# Side-chain swaps in a minibinder for ribonuclease VapC

The target is ribonuclease VapC from Actinomycetota.

Target sequence: MIALDASVLIAHLNPGDPHHEAATAILLAGTPGQMLVHTITLAEVLVGGVRVGQGASMLHDLRSAGIVVAPHDDGEPLRLAELRASSELKLPDCCVLDVAIHYQASLATFDDALAVAARKRSVPVQT

Starting binder sequence: NNLSPAQRRRFRAAYAEAIVELMEIKRELRALEGRGEEGSERYRTLVKRKGLVMLHIRWLENQLA

Computed backbone of the complex, before any changes:
């Protein structure tokens, strides 16, 4: 099971991204239904598609690829607040890290600060 | 879009490759469907690959428009 940061999905979209090939390889190796995103991560990725009237199509393609939204629960707000209070991470990055911790997943990201925060909390980081 | 000539060449090449991959995936999916193999692991893998390649294609189309 792997939690995906927006940087991985964005790098897959853009063949000019220095991480494009690594991102595509991570997504190709992932098991459908076991690649998790936070709702805020999904929204971040969809913005460009929405601006050109392709938001629904893009969401469909993400789902077809086996990328799923991590279920929310009543404990999430407090967990996010604790991550925010105990780290240098902004709240959107706390959302991604919480998915990895809560679902006992590894984390895929190209963001160094998020990778450092994850490793401090014994979350495996895939690059 | 403020694509450089080098970026435009790179994006057009990636788009052409992605279109070829999509056509190959669609052909294999139709063959599996014709054999009733929609429940197979290969079918699930191809549906995943189609989703990933469609994301890439749509992004490139928007950049090259």
């Amino acid at each position: 099971m792997i939690a995906l940061d927006a940087s991985v999905l964005i790098a897959h979209l853009n063949p000019g991204d220095p991480h494009h090939e690594a991102a595509t390889a991570i997504l190709l190796a992932g098991t459908p239904g076991q690649m998790l995103v936070h709702t805020i991560t999904l929204a971040e990725v969809l913005v460009g598609g929405v601006r050109v009237g392709q938001g629904a199509s893009m969401l469909h393609d993400l789902r077809s690829a086996g990328i799923v939204v991590a279920p929310h629960d009543d404990g999430e707000p407090l967990r996010l607040a604790e991550l925010r209070a105990s780290s240098e991470l902004k709240l959107p990055d706390c959302c991604v890290l919480d998915v990895a911790i809560h679902y006992q997943a590894s984390l895929a990201t190209f963001d160094d600060a998020l990778a450092v925060a994850a490793r401090k909390r014994s979350v495996p980081v895939q690059t | 879009n403020n694509l450089s000539p080098a970026q435009r060449r790179r994006f057009r090449a990636a788009y052409a490759e992605a279109i070829v991959e999509l056509m190959e995936i669609k052909r294999e999916l139709r063959a599996l469907e014709g054999r009733g193999e929609e429940g197979s692991e290969r079918y699930r893998t191809l549906v995943k690959r189609k989703g990933l390649v469609m994301l890439h294609i749509r992004w490139l189309e928007n950049q090259l428009a």

All structures and changes in binding described here come from computation, not from measurement.

## 1. Leu55

The first round puts histidine in place of the binder's Leu55, which rests against target Met58, Asp61 and Leu62. Predicted binding is weaker, so the starting design remains the parent sequence. Histidine keeps these neighbours and adds target Leu13, but its polar ring probably suits this largely hydrophobic patch less well.

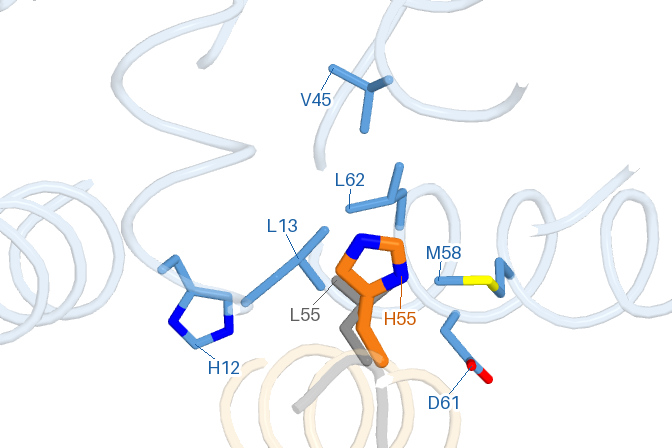
Histidine (orange) in place of Leu55 (gray), with target residues including Leu13, Met58, Asp61 and Leu62 (blue). Only one of the repeated predictions is pictured each time, with dashes for its possible hydrogen bonds; the text counts only contacts that most of the models share.

## 2. Met54

Glycine goes in place of Met54, which lies against target Asp61. The swap is expected to reduce affinity and is dropped. Glycine hardly reaches Asp61, and its flexibility may also loosen the binder's second helix.

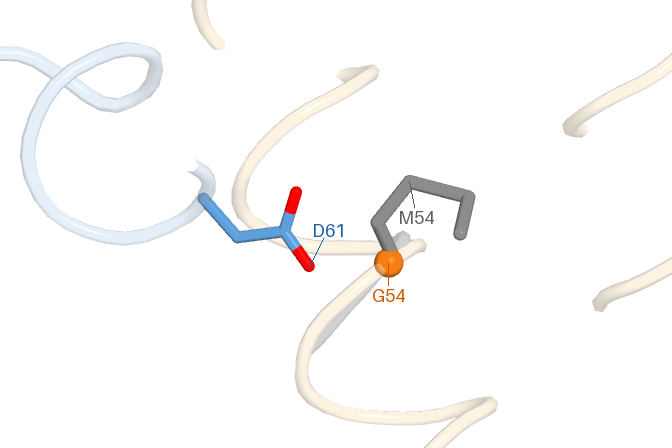
Glycine in place of Met54, beside target Asp61.

## 3. Leu52

This round tries lysine in place of Leu52, which contacts target His12, Leu27, Leu28 and Ala65 and hydrogen-bonds to His12 through its backbone. Predicted affinity decreases sharply, and the parent sequence stands. No reliable bound structure emerges, plausibly because burying a charge among these mostly nonpolar residues is costly.

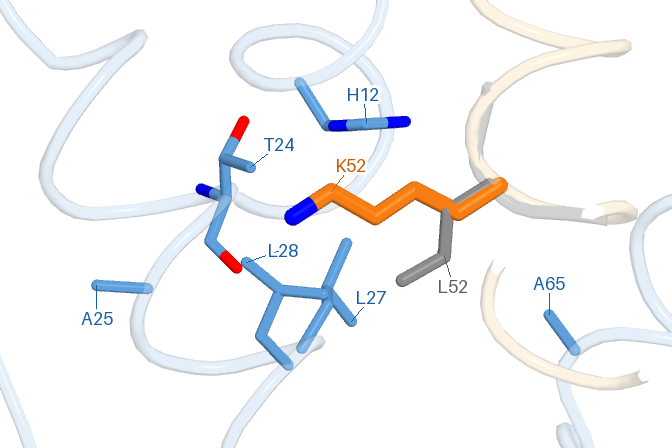
Lysine in place of Leu52, overlaid on the earlier pose near target His12, Leu27, Leu28 and Ala65.

## 4. Arg10

Methionine goes in place of Arg10, a first-helix residue hydrogen-bonded to the backbone of target Pro15. The swap is predicted to strengthen binding and joins the parent sequence. Methionine trades that bond for contact with target Gly16, while binder Arg49 now meets target Leu28. The gain may reflect a small shift in overall fit as much as the methionine itself.

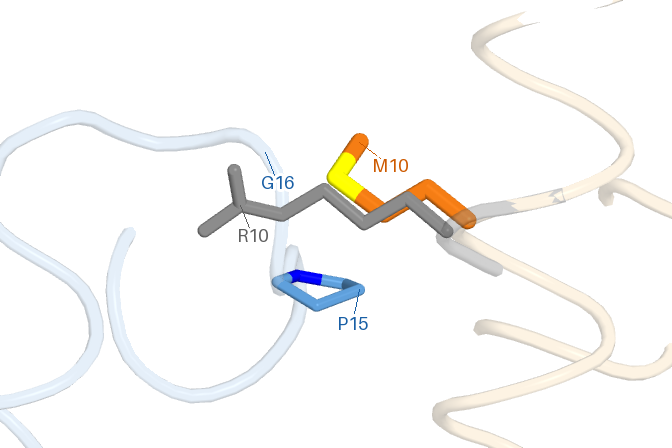
Methionine in place of Arg10, with target Pro15 and Gly16.

## 5. Arg58

Leucine is tried in place of Arg58, which touches target Ser57 and forms a salt bridge with Asp61. The variant is inferior by the score and is set aside. Leucine settles against target Gln54 and Met58, which apparently does not compensate for the lost charge pair.

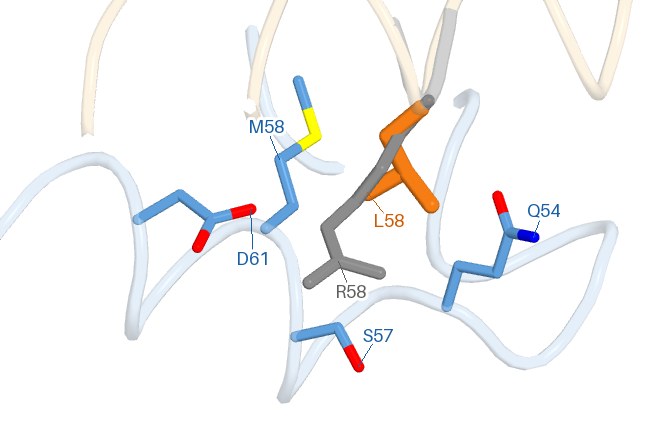
Leucine in place of Arg58, with target Gln54, Ser57, Met58 and Asp61.

## 6. Phe11, Met23 and His56

This round combines leucine in place of Phe11, phenylalanine in place of Met23 and arginine in place of His56. Phe11 and His56 touch target Pro15, His56 also hydrogen-bonds to the backbone of target Leu13, and Met23 has no lasting contact.

Predicted binding is weaker, and none is kept. Leu11 loses Pro15, while Arg56 retains it without the hydrogen bond. Poorer packing around the proline could be responsible, but the swaps cannot be judged separately.

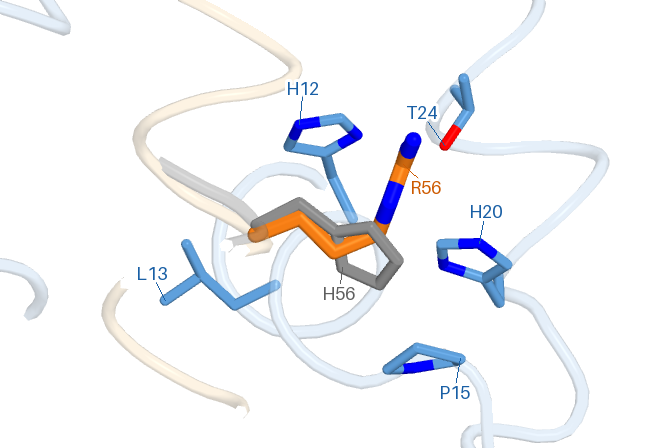
Arginine in place of His56, near target His12, Leu13, Pro15 and His20.

## 7. Met10, Val47 and Lys48

The swaps are arginine in place of Met10, glutamate in place of Val47 and arginine in place of Lys48. Met10 touches target Gly16, and Val47 grazes target Ser64. Lys48 hydrogen-bonds to the target backbone at Leu27, Leu28 and Gly30 and lies against Leu28, Pro32 and Ala65.

The combination is expected to reduce affinity greatly and is discarded. Its bound position is uncertain. Since the starting design accommodates Arg10, suspicion falls on the other swaps: arginine may not fit the lysine's backbone site, or glutamate may bring an unfavorable charge.

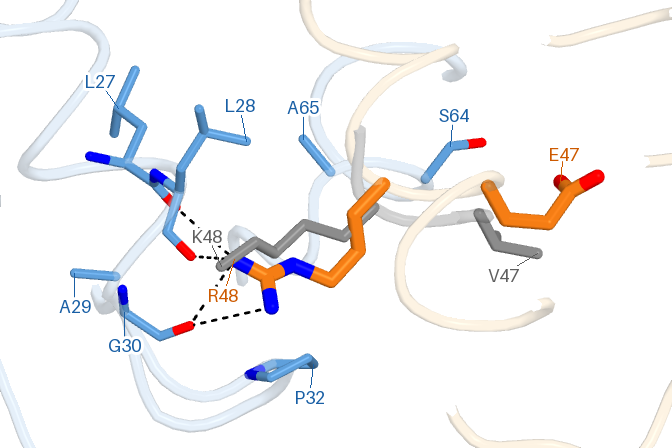
Arginine in place of Lys48 and glutamate in place of Val47, near target Leu27, Leu28, Gly30 and Ser64.

## 8. His56

Methionine goes in place of His56, which contacts target Pro15 and hydrogen-bonds to the backbone of target Leu13. Predicted affinity increases, making this the parent sequence. Methionine keeps only the proline contact, but binder Leu55 now also reaches target His12 and Leu13. Closer nonpolar packing seems to outweigh the lost bond.

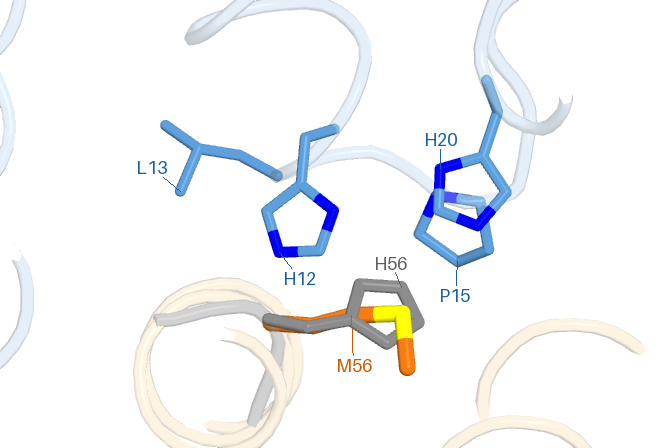
Methionine in place of His56, with target His12, Leu13, Pro15 and His20.

## 9. Ala18, Arg44 and Trp59

This variant has glycine in place of Ala18, lysine in place of Arg44 and phenylalanine in place of Trp59. Of the original residues, only Trp59 consistently touches the target, at Leu13, Asn14 and Pro15. Predicted binding is about the same, so the parent sequence stays. Phenylalanine covers the same residues, and the other positions still lack stable contacts.

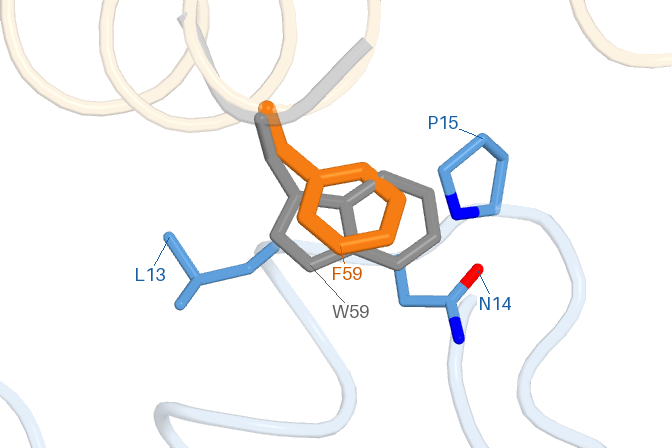
Phenylalanine in place of Trp59, with target Leu13, Asn14 and Pro15.

## 10. Trp59

Phenylalanine in place of Trp59 is now tested alone, at the site facing target Leu13, Asn14 and Pro15. Predicted affinity is essentially unchanged, and tryptophan is retained. The contacts persist, suggesting that a smaller aromatic ring is enough.

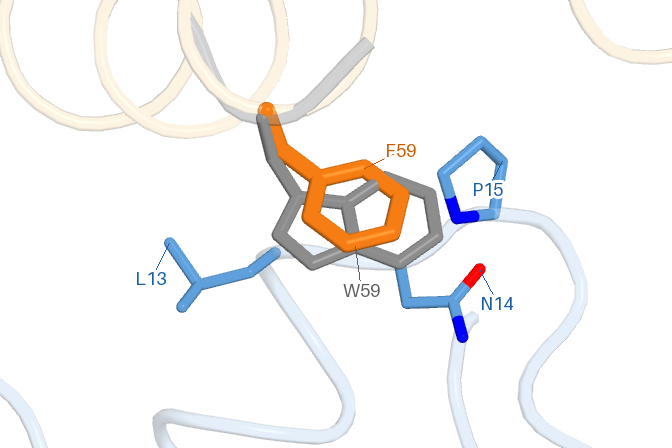
Phenylalanine in place of Trp59, beside target Leu13, Asn14 and Pro15.

## 11. Glu28, Thr45 and Gln63

This round puts alanine in place of Glu28 and glutamate in place of both Thr45 and Gln63, none of which holds a target contact. The variant is comparable by the score and is not adopted. Glu45 only brushes target Leu28, and a new contact between binder Asn62 and target Val52 brings no evident benefit.

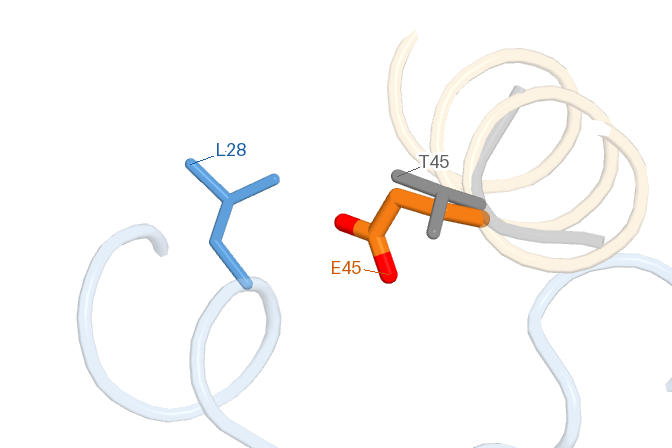
Glutamate in place of Thr45, near target Leu28.

## 12. Met23, Thr45 and Val53

Glutamate goes in place of both Met23 and Thr45, with leucine in place of Val53. None of the three originals stably engages the target. The set is expected to enhance affinity, and all three swaps enter the parent sequence. Glu45 skims target Leu28 and the others gain no lasting partner, so the contacts neither explain the gain nor single out a swap.

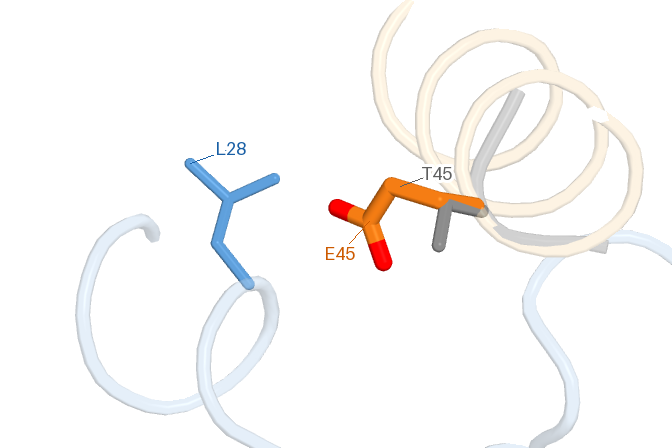
Glutamate in place of Thr45, beside target Leu28.

## 13. Trp59

Glutamine is tried in place of Trp59, which covers target Leu13, Asn14 and Pro15. The swap is predicted to weaken binding and is dropped. Only the Leu13 contact survives. Given that phenylalanine is tolerated, this stretch of the target appears to prefer a broad, flat ring.

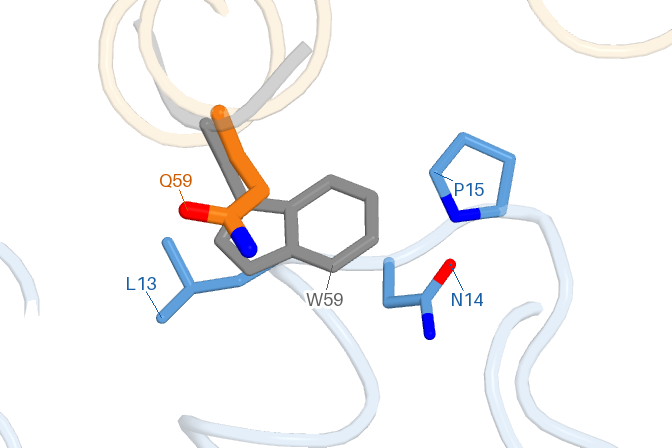
Glutamine in place of Trp59, with target Leu13, Asn14 and Pro15.

## 14. Leu55

Isoleucine goes in place of Leu55, now surrounded by target His12, Leu13, Met58, Asp61 and Leu62. Predicted affinity decreases, and leucine stays. Isoleucine misses Met58, and binder Leu52 no longer nestles against target His12. The two side chains are similarly hydrophobic, so branching nearer the backbone probably spoils the fit.

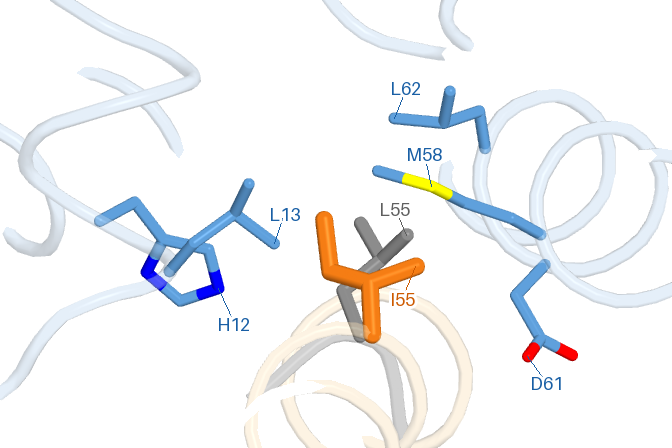
Isoleucine in place of Leu55, among target His12, Leu13, Met58, Asp61 and Leu62.

## 15. Phe11, Gly51 and Arg58

The swaps are leucine in place of Phe11, methionine in place of Gly51 and glutamine in place of Arg58. Phe11 touches target Pro15, and Gly51 scarcely reaches target Asp61, Ser64 and Ala65. Arg58 meets target Ser57 and pairs with Asp61.

Predicted binding is weaker, leaving the parent sequence unchanged. Leu11 keeps Pro15. Met51 presses on Ser64 and Ala65, while binder Lys48 and Leu52 lose Ala65. Gln58 hydrogen-bonds to Ser57 and touches target Met58 but cannot form the salt bridge. Either crowding or the missing charge pair could contribute.

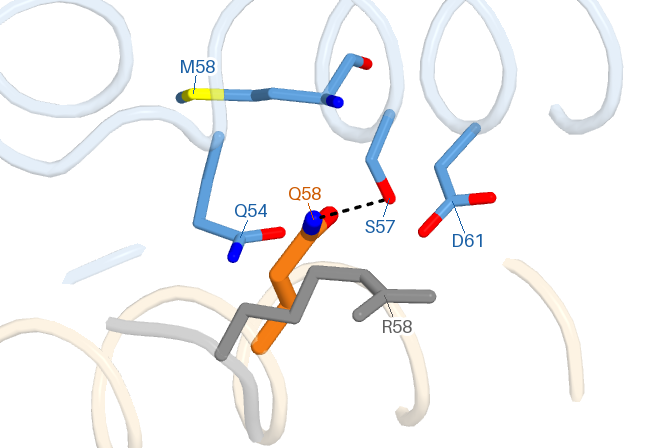
Glutamine in place of Arg58, with target Gln54, Ser57, Met58 and Asp61.

## 16. Leu55

This round places threonine in place of Leu55, amid target His12, Leu13, Met58, Asp61 and Leu62. The variant is inferior by the score and is not kept. Threonine hydrogen-bonds to His12 but loses Leu13 and Met58, probably leaving the patch underfilled.

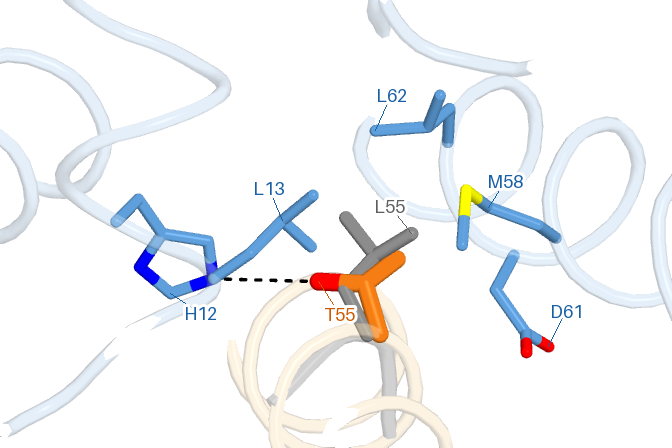
Threonine in place of Leu55, among target His12, Leu13, Met58, Asp61 and Leu62.

## 17. Met10

Arginine goes in place of Met10, which by now only grazes target Pro15 and Gly16. Predicted affinity holds roughly level, and methionine remains. Arginine finds no stable partner, suggesting that this position matters less here than in round 4.

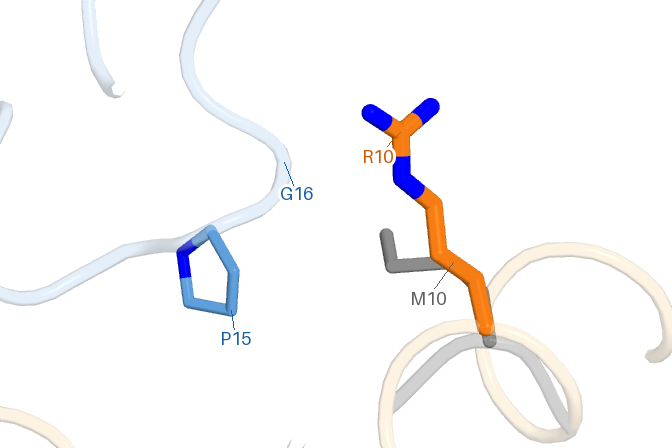
Arginine in place of Met10, near target Pro15 and Gly16.

## The resulting design

The best design has methionine in place of Arg10 and His56, glutamate in place of Met23 and Thr45, and leucine in place of Val53. Its predicted binding is far stronger than the starting design's, and its interface is modelled with confidence.

Final binder sequence: NNLSPAQRRMFRAAYAEAIVELEEIKRELRALEGRGEEGSERYRELVKRKGLLMLMIRWLENQLA

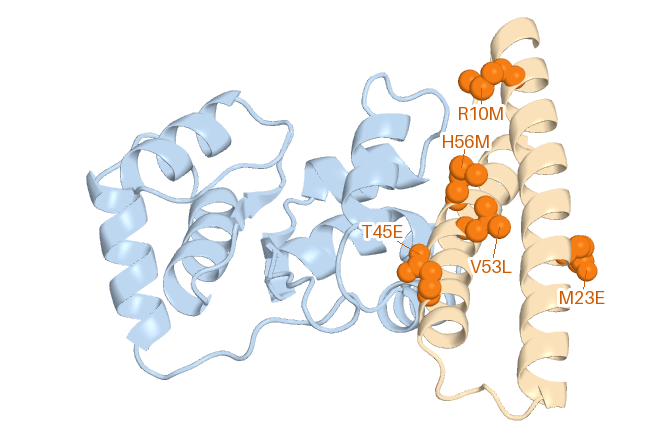
The final complex, with the target pale blue, the binder pale orange and the changed side chains as orange spheres.

## What the predictions favor

The binder's second helix carries most of the interface. The predictions favor leucine at position 52, against target Leu27, Leu28 and Ala65, and at 55, against target Leu13, Met58 and Leu62. Flanking this core, they favor Arg58 paired with target Asp61 and, on less direct evidence, Lys48 bonded to the target backbone. Around target Pro15, they prefer methionine to histidine at binder position 56 and an aromatic ring at 59, with binder Phe11, Ala14 and Leu60 completing the nonpolar surroundings.

The binder changes they disfavor are lysine at 52 above all, polar or β-branched residues at 55, glycine at 54, loss of the positive charge at 58 and glutamine at 59.